# Side-chain swaps in a nanobody against a Brucellaceae anti-sigma factor

The target was an anti-sigma factor from Brucellaceae, possibly a single domain of it.

Target sequence: MTSHADHLSAEQVDLYLTAISTDKPIEDRIEAAGDLLARPLPYDARREIRSIYLDLTDTRDLVQEGIAA

Starting nanobody (numbered sequentially, not by an antibody scheme): EVQLVESGGGLVKPGGSLRLSCAASGFNVRAYTMAWFRQAPGKEREFVSKIEFDGTIEYADSVKGRFTISRDNAKNSLYLQMNSLRAEDTAVYYCARVPSALPGADHIWGQGTLVTVSS

Here is the predicted structure of the unmutated complex.
């Protein structure tokens, strides 16, 4: 089993599906994307998941700014 | 709720042009790979074009040089500019969000918009 696999493990698949699921709380999606980024990933998968992670954290920050204001 | 809504389809003469739009809600198009597919009567759905989260663009050989994909992140929308249209471009065109990290997972699809190229 390669640690730099060409595919996602079953656990990584579950995390990815959580990260892209809009019916889950944003904090759960951010945590799932972050957990993925903490692991070895195929290069293209890492880039996509980072894009999703940054978009989710930007979204959360805008909501928190509205609450703080 | 995630939704993709295509518009801009219609009847056009060969050699003409048409611009398709896809309005997304429930997610930001900037973060994902977005694509156009088409399905002609009696044929399988086929890839037309995609624009990846990082802006990388790909076209099917049959449309390269004639079609241009773009997106407008501020309007949360995807576009397909179709020029030099031919009869064989007649199809229902679908907008999709593609789970690029997991190719076997379900796409999110719009309902489609009909393009008819006819004299």
């Amino acid at each position: 089993m390669t640690s730099h696999a060409d595919h996602l493990s079953a656990e990584q698949v579950d995390l990815y599906l959580t990260a892209i699921s809009t019916d889950k709380p944003i904090e759960d999606r951010i945590e799932a994307a972050g957990d993925l980024l903490a692991r070895p990933l195929p290069y293209d998968a890492r880039r996509e998941i980072r894009s999703i992670y940054l978009d989710l954290t930007d979204t959360r920050d805008l909501v928190q700014e509205g609450i703080a204001a | 709720e995630v939704q993709l809504v295509e518009s801009g389809g219609g009847l056009v003469k060969p050699g003409g042009s048409l611009r398709l739009s896809c309005a997304a809600s429930g997610f930001n198009v900037r973060a994902y790979t977005m694509a156009w597919f088409r399905q002609a009567p009696g044929k399988e759905r086929e890839f037309v074009s995609k624009i990846e989260f990082d802006g990388t663009i790909e076209y099917a050989d049959s449309v390269k040089g004639r079609f241009t994909i773009s997106r407008d992140n501020a309007k949360n929308s995807l576009y397909l500019q179709m020029n030099s249209l031919r009869a064989e471009d007649t199809a229902v065109y679908y907008c999709a969000r593609v789970p690029s990290a997991l190719p076997g997972a379900d796409h999110i699809w719009g309902q489609g918009t009909l393009v008819t190229v006819s004299s």

All structures and changes in binding described here were computer predictions, with nothing measured at the bench.

## 1. Positions 100 and 102

Two CDR3 swaps, S to G at position 100 and L to V at position 102, gave higher predicted affinity than the starting design. G100 kept the backbone hydrogen bond to target E48 and added one to target Y16, perhaps because glycine let the loop adjust. V102 still lay against target V13 and Y16 but no longer reached L17. Neither swap could be credited separately, and the variant became the reference for the next comparison.

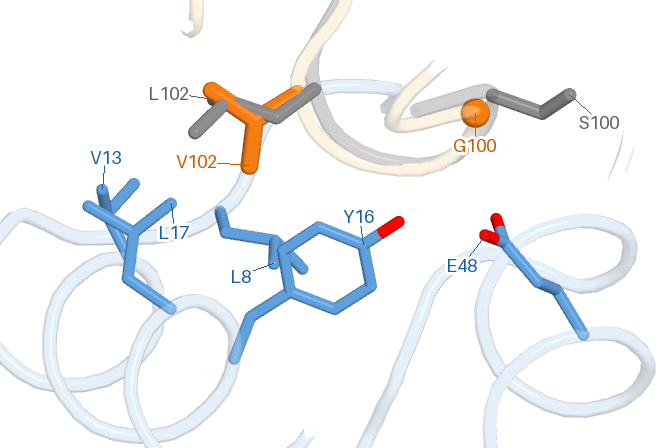
L to V at position 102 and S to G at position 100, with old side chains gray, new ones orange, and target residues, including V13, Y16, L17 and E48, blue. These views use one predicted model apiece and draw its polar contacts as dashes; some don't hold up in repeat predictions, and the text doesn't count them.

## 2. Positions 31 and 100

A to T at position 31, paired with G to N at position 100, was predicted to be severely damaging. In the reference, CDR1 residue A31 rested against target D55 and hydrogen-bonded through its backbone to target S51, while G100 bonded to target Y16 and E48. The variant could not be placed reliably on the target, so disruption of those close backbone approaches was only a possible explanation.

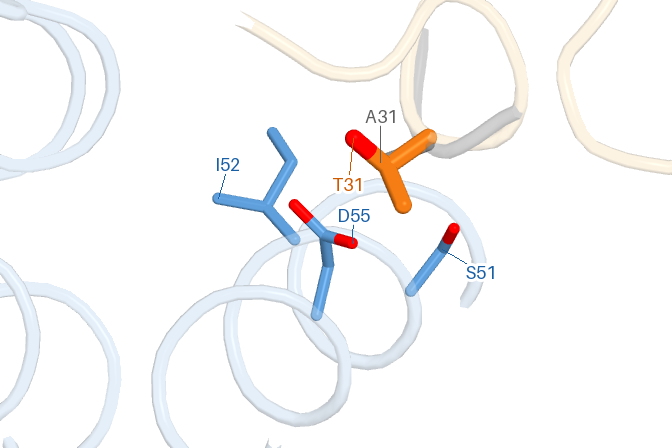
A to T at position 31 near target S51, I52 and D55, with the variant overlaid on the reference pose.

## 3. Positions 100 and 101

With G to A at position 100 and A to V at position 101, predicted affinity was higher. V101 retained alanine's contacts with target Y16 and A45 and also reached L8 and I49, suggesting that it filled a hydrophobic pocket more completely. Both swapped residues now made backbone hydrogen bonds to target Y16 and gave up those to E48. Elsewhere, binder T33 gained a hydrogen bond to target E48, and binder D54 lost its packing against target R47. This variant became the reference.

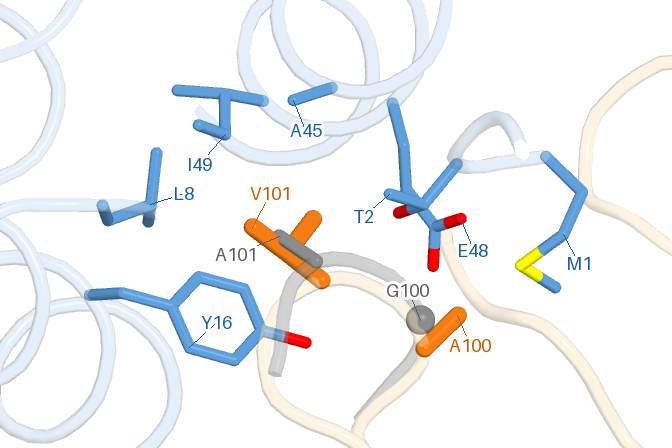
A to V at position 101 and G to A at position 100, with target L8, Y16, A45, E48 and I49.

## 4. Positions 31 and 53

Combining A to L at position 31 with F to Y at position 53 left predicted affinity far lower. Binder A31 had sat close to target S51 and D55, and F53 in CDR2 had rested on target R47, E48 and S51. Leucine may have been too bulky, or tyrosine's hydroxyl awkward to accommodate, but no trustworthy complex emerged to distinguish these ideas.

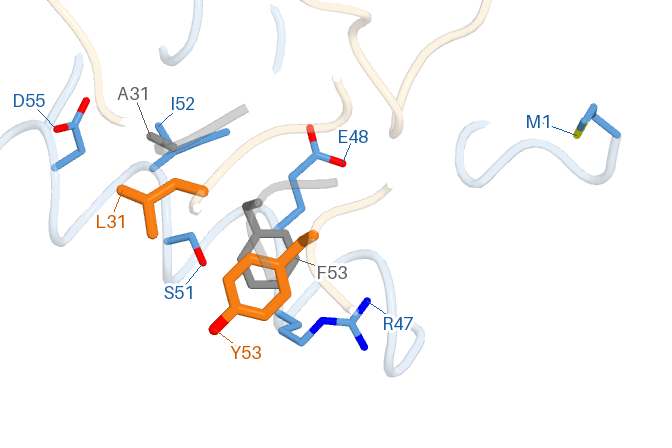
F to Y at position 53 and A to L at position 31, beside target R47, E48, S51 and D55.

## 5. Positions 53 and 97

The pairing of F to W at position 53 and R to M at position 97 was predicted to be very damaging. R97 in CDR3 had leaned on target I20 and hydrogen-bonded to its backbone, despite the nearby positive charge of target R29. Methionine's side chain could not donate that bond, and tryptophan may have crowded the surface around target R47, E48 and S51. The modelled binding mode was too uncertain to confirm either effect.

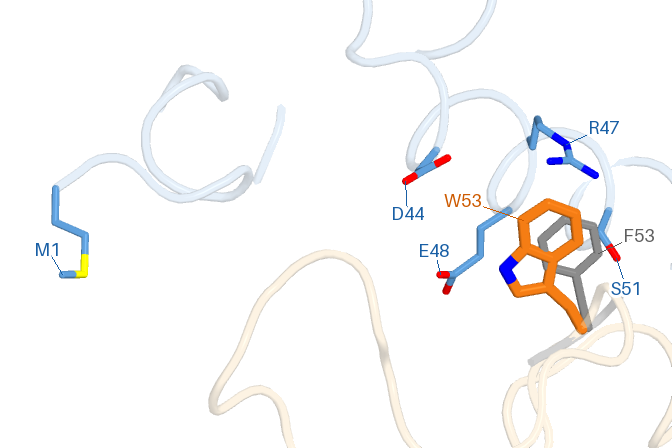
F to W at position 53, with target D44, R47, E48 and S51.

## 6. Position 101

On its own, V to Y at position 101 made predicted affinity much lower. The tyrosine still touched target L8 and A45, but exchanged Y16 and I49 for D6 and P42. The backbone hydrogen bonds from binder positions 100 and 101 to target Y16 disappeared, as did a bond from binder T33 to target E48. The likely reading was that the ring could not fit where valine had sat and displaced the loop.

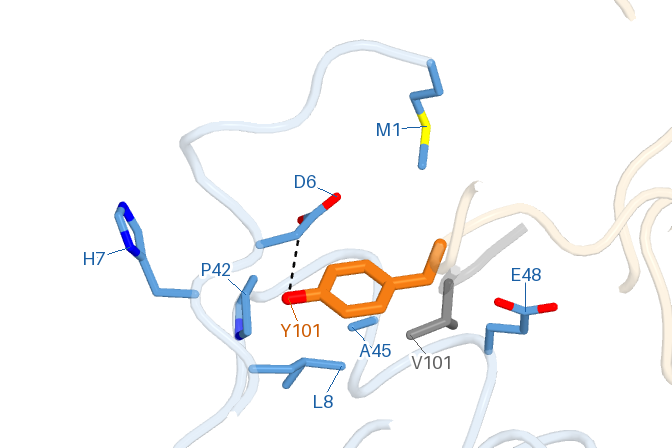
V to Y at position 101 among target D6, L8, P42 and A45.

## 7. Positions 32 and 33

In CDR1, Y to W at position 32 and T to Y at position 33 were together predicted to be highly damaging. W32 stayed against target I20 and I52, but its hydrogen bond went to D55 instead of R29. Y33 only grazed target R47 and E48, where threonine had hydrogen-bonded to E48. Binder R30 also lost its salt bridges to target D55 and D58. New CDR3 contacts with target I20 and E48 apparently could not offset these polar losses.

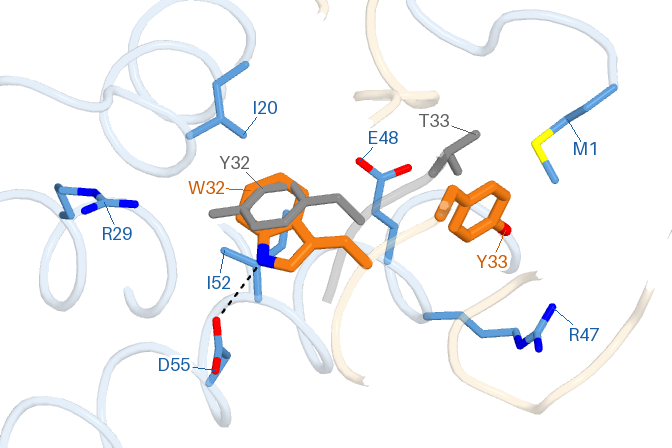
Y to W at position 32 and T to Y at position 33, with target I20, R29, E48, I52 and D55.

## 8. Positions 52 and 100

After E to D at position 52 and A to G at position 100, predicted affinity was far lower. Binder position 52 had no lasting target contact in either form. G100 regained its backbone bond to target E48 and binder V101 packed against that glutamate, while binder T33 lost a hydrogen bond to it. These modest changes did not explain so large a drop, although a looser CDR3 or altered support from CDR2 could have contributed.

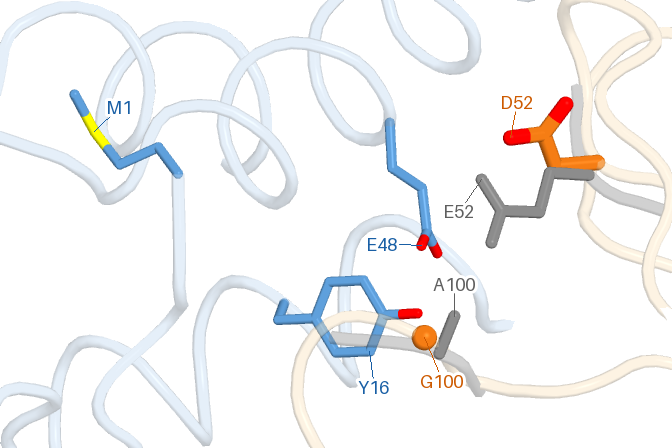
A to G at position 100 and E to D at position 52, shown with target Y16 and E48.

## 9. Positions 97 and 99

R to N at position 97 plus P to N at position 99 was predicted to be strongly damaging. In the reference, R97 held the backbone of target I20, while P99 only brushed target Y16 and I20. No dependable arrangement was found for the variant. Asparagine was plausibly too short to replace arginine, and removing proline may have relaxed a useful restraint on the loop.

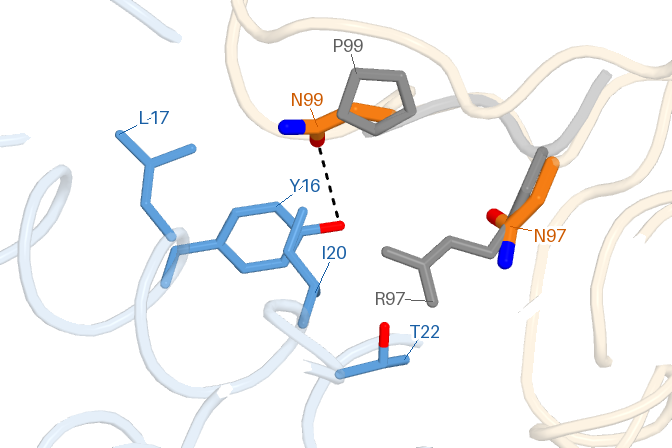
P to N at position 99 and R to N at position 97, near target Y16, L17, I20 and T22.

## 10. Positions 53 and 97

A variant carrying F to M at position 53 and R to G at position 97 had much lower predicted affinity. It lacked both the flat ring that had covered target R47, E48 and S51 and the long side chain that had reached target I20. Either loss could have mattered, and the nanobody's position on the target was left unresolved.

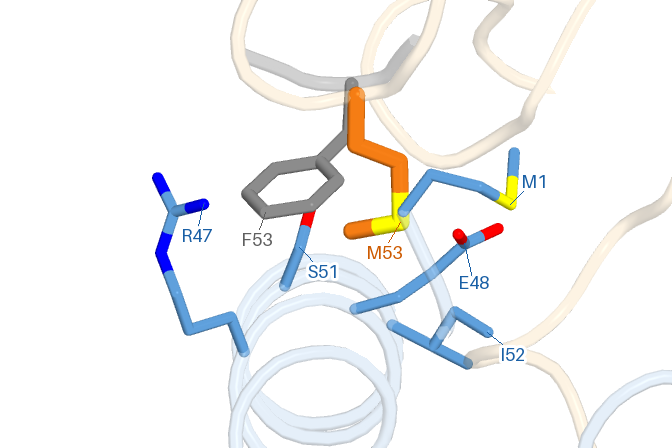
F to M at position 53 beside target R47, E48 and S51, with the variant superimposed on the reference pose.

## 11. Position 26

A lone swap in CDR1, G to K at position 26, was predicted to be advantageous. Glycine had scarcely met target T22, whereas lysine packed against it. Binder F27 and framework residue Q3 also closed onto T22, with Q3 forming a hydrogen bond. In exchange, binder V2 left T22, and binder A31 lost its backbone bond to target S51. No salt bridge appeared for the lysine, so the benefit seemed to come from a closer fit around T22. K26 was carried forward in the new reference.

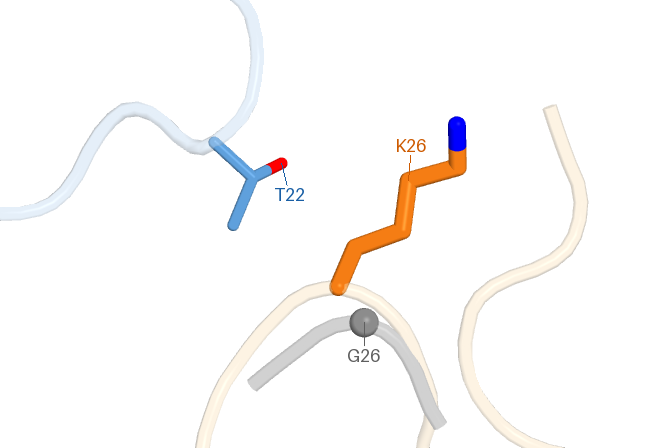
G to K at position 26 next to target T22.

## 12. Positions 99 and 105

With P to R at position 99 and A to V at position 105, predicted affinity fell far below that of the new reference. Binder P99 had lain against target Y16, and A105 had made only glancing contact with target L17. The larger side chains might have crowded this helix or reshaped CDR3, but the variant yielded no reliable complex to inspect.

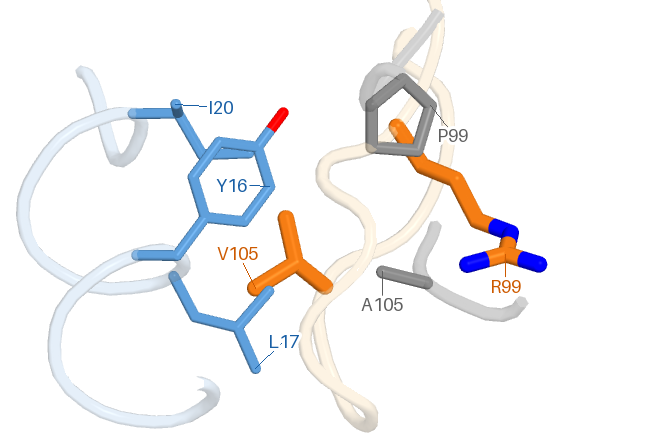
P to R at position 99 and A to V at position 105 near target Y16, L17 and I20, with the variant placed on the reference pose.

## 13. Positions 97 and 101

Together, R to G at position 97 and V to I at position 101 were predicted to be severely damaging. Glycine removed the side chain that had gripped target I20, while isoleucine added bulk where valine had met target Y16, A45, E48 and I49. The placement was again uncertain, as in every earlier variant lacking R97. That pattern cast suspicion on losing the arginine and left isoleucine's own effect unknown.

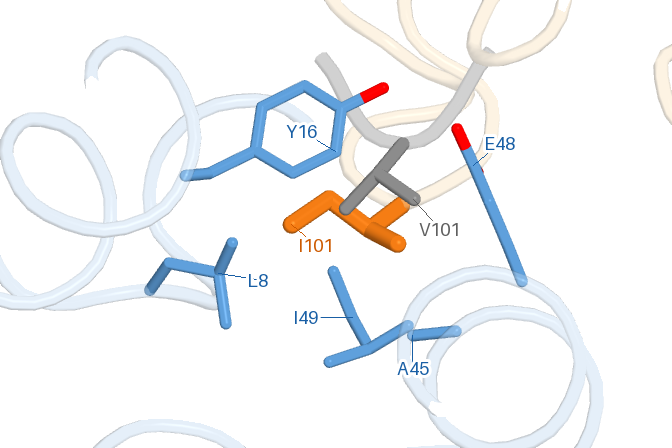
V to I at position 101 among target L8, Y16, A45, E48 and I49.

## 14. Positions 100 and 101

Introducing A to W at position 100 and V to M at position 101 lowered predicted affinity. W100 spread across target H4, D44, A45 and E48, and M101 reached target L8 and L36 as well as Y16, A45 and I49. Both kept their backbone bonds to target Y16. In CDR2, D54 gained packing against target R47, but F53 came away from target S51. The broader contacts did not account for the decline, though fitting the extra bulk may have cost some strain.

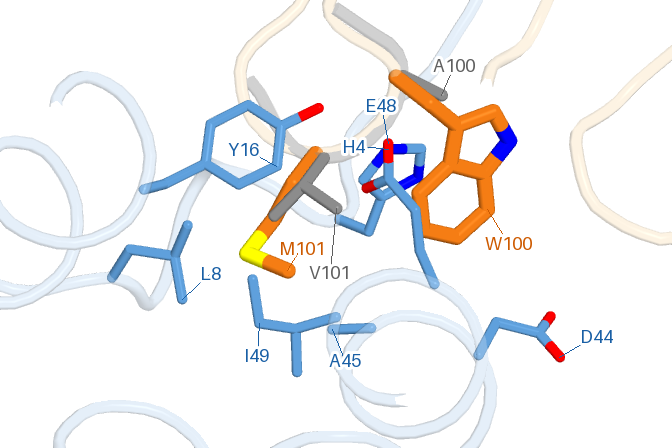
V to M at position 101 and A to W at position 100, with target H4, L8, Y16, D44, A45, E48 and I49.

## 15. Positions 53 and 54

The CDR2 swaps F to Y at position 53 and D to E at position 54 were predicted to be damaging. Y53 preserved the ring's contacts and added a hydrogen bond to target R47. E54, however, only skimmed that arginine, where aspartate had formed a salt bridge, and binder K26 lost its packing against target T22. Keeping the charge was apparently insufficient once the side chain grew longer. Since Y53 stayed seated here, leucine looked the likelier source of disruption in variant 4.

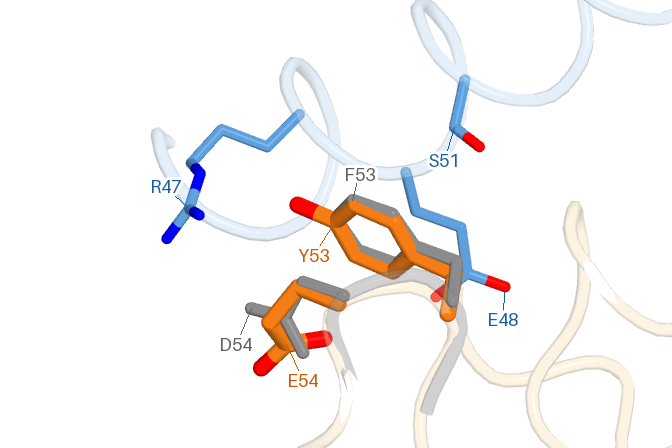
F to Y at position 53 and D to E at position 54, facing target R47, E48 and S51.

## 16. Positions 32 and 101

Y to F at position 32, combined with V to K at position 101, gave far lower predicted affinity. F32 remained on target I20 and I52 but lacked the hydroxyl for bonding to target R29. K101 left valine's pocket and hovered by target S3, A5 and D6, consistent with the cost of burying a charge. The nanobody shifted as well, with its A100 now packing against target Y16 and its R97 no longer packing against target I20.

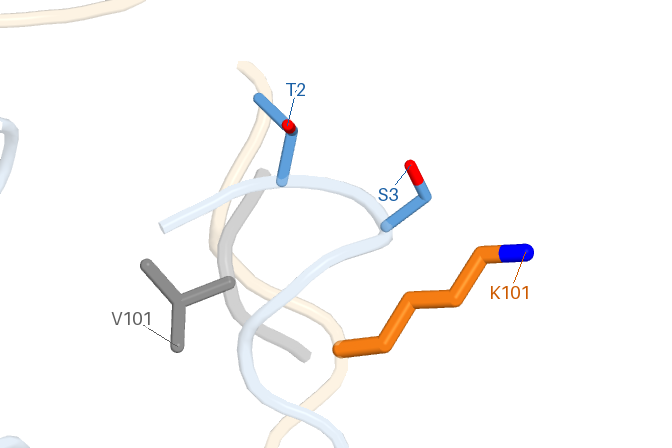
V to K at position 101 with target T2 and S3, the reference binder overlaid on the variant's pose.

## 17. Positions 32 and 97

Making the swaps Y to H at position 32 and R to I at position 97 was predicted to be very damaging. Both original residues had touched target I20, and Y32 had also engaged target I52 and R29. Histidine offered less reach and hydrophobic surface, and isoleucine no side-chain hydrogen bond. A weaker hold around I20 was plausible, but the modelled complex was too doubtful to show it.

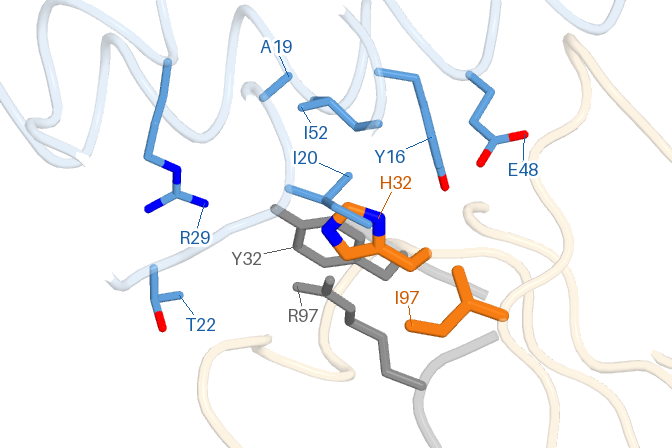
Y to H at position 32 and R to I at position 97, with target I20, T22, R29 and I52.

## The best design and what the predictions favored

Variant 11 was the best overall, with far higher predicted affinity than the start. It carried G to K at position 26, S to A at position 100, A to V at position 101 and L to V at position 102.

Final sequence: EVQLVESGGGLVKPGGSLRLSCAASKFNVRAYTMAWFRQAPGKEREFVSKIEFDGTIEYADSVKGRFTISRDNAKNSLYLQMNSLRAEDTAVYYCARVPAVVPGADHIWGQGTLVTVSS

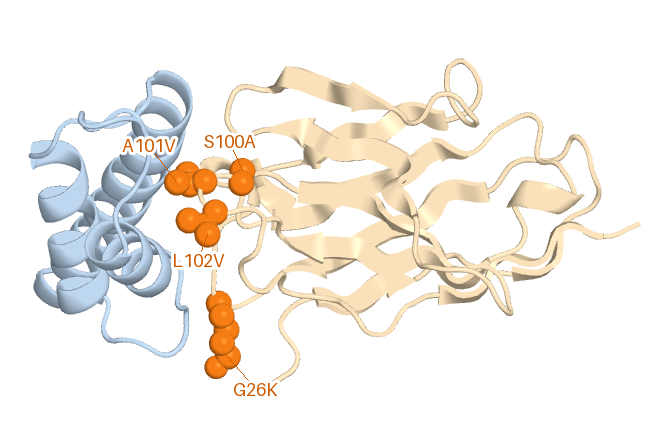
The whole final complex, with the target pale blue, the binder pale orange, and side chains that differ from the start as orange spheres.

In CDR3, the predictions favored compact, nonpolar residues around target Y16: proline at 99, alanine at 100, and valines at 101 and 102. Positions 100 and 101 supplied backbone hydrogen bonds to that tyrosine, and V101 fitted against target A45, E48 and I49. Arginine at 97 appeared important for reaching the backbone of target I20. Every variant without it fared far worse, although each also carried another swap.

In CDR1, the favored arrangement had K26 and F27, helped by framework Q3, gathered around target T22. Binder N28 hydrogen-bonded to target D55 and T59, positively charged R30 paired with target D55 and D58, and small A31 sat against target D55. Binder Y32 offered a ring for target I20 and I52 and a hydroxyl for target R29. In CDR2, the preferred pair was an aromatic F53 over target R47, E48 and S51 and a short, acidic D54 bridging to target R47.

The clearest thing to avoid, according to the predictions, was a large ring such as tyrosine at 101. Paired swaps argued more tentatively against a charge at 101, extra bulk at 31, 33 or 100, a longer acid at 54, and replacing binder Y32, E52 or P99. Added contacts did not reliably raise predicted affinity, and the favored design combined snug packing with well-placed hydrogen bonds and salt bridges.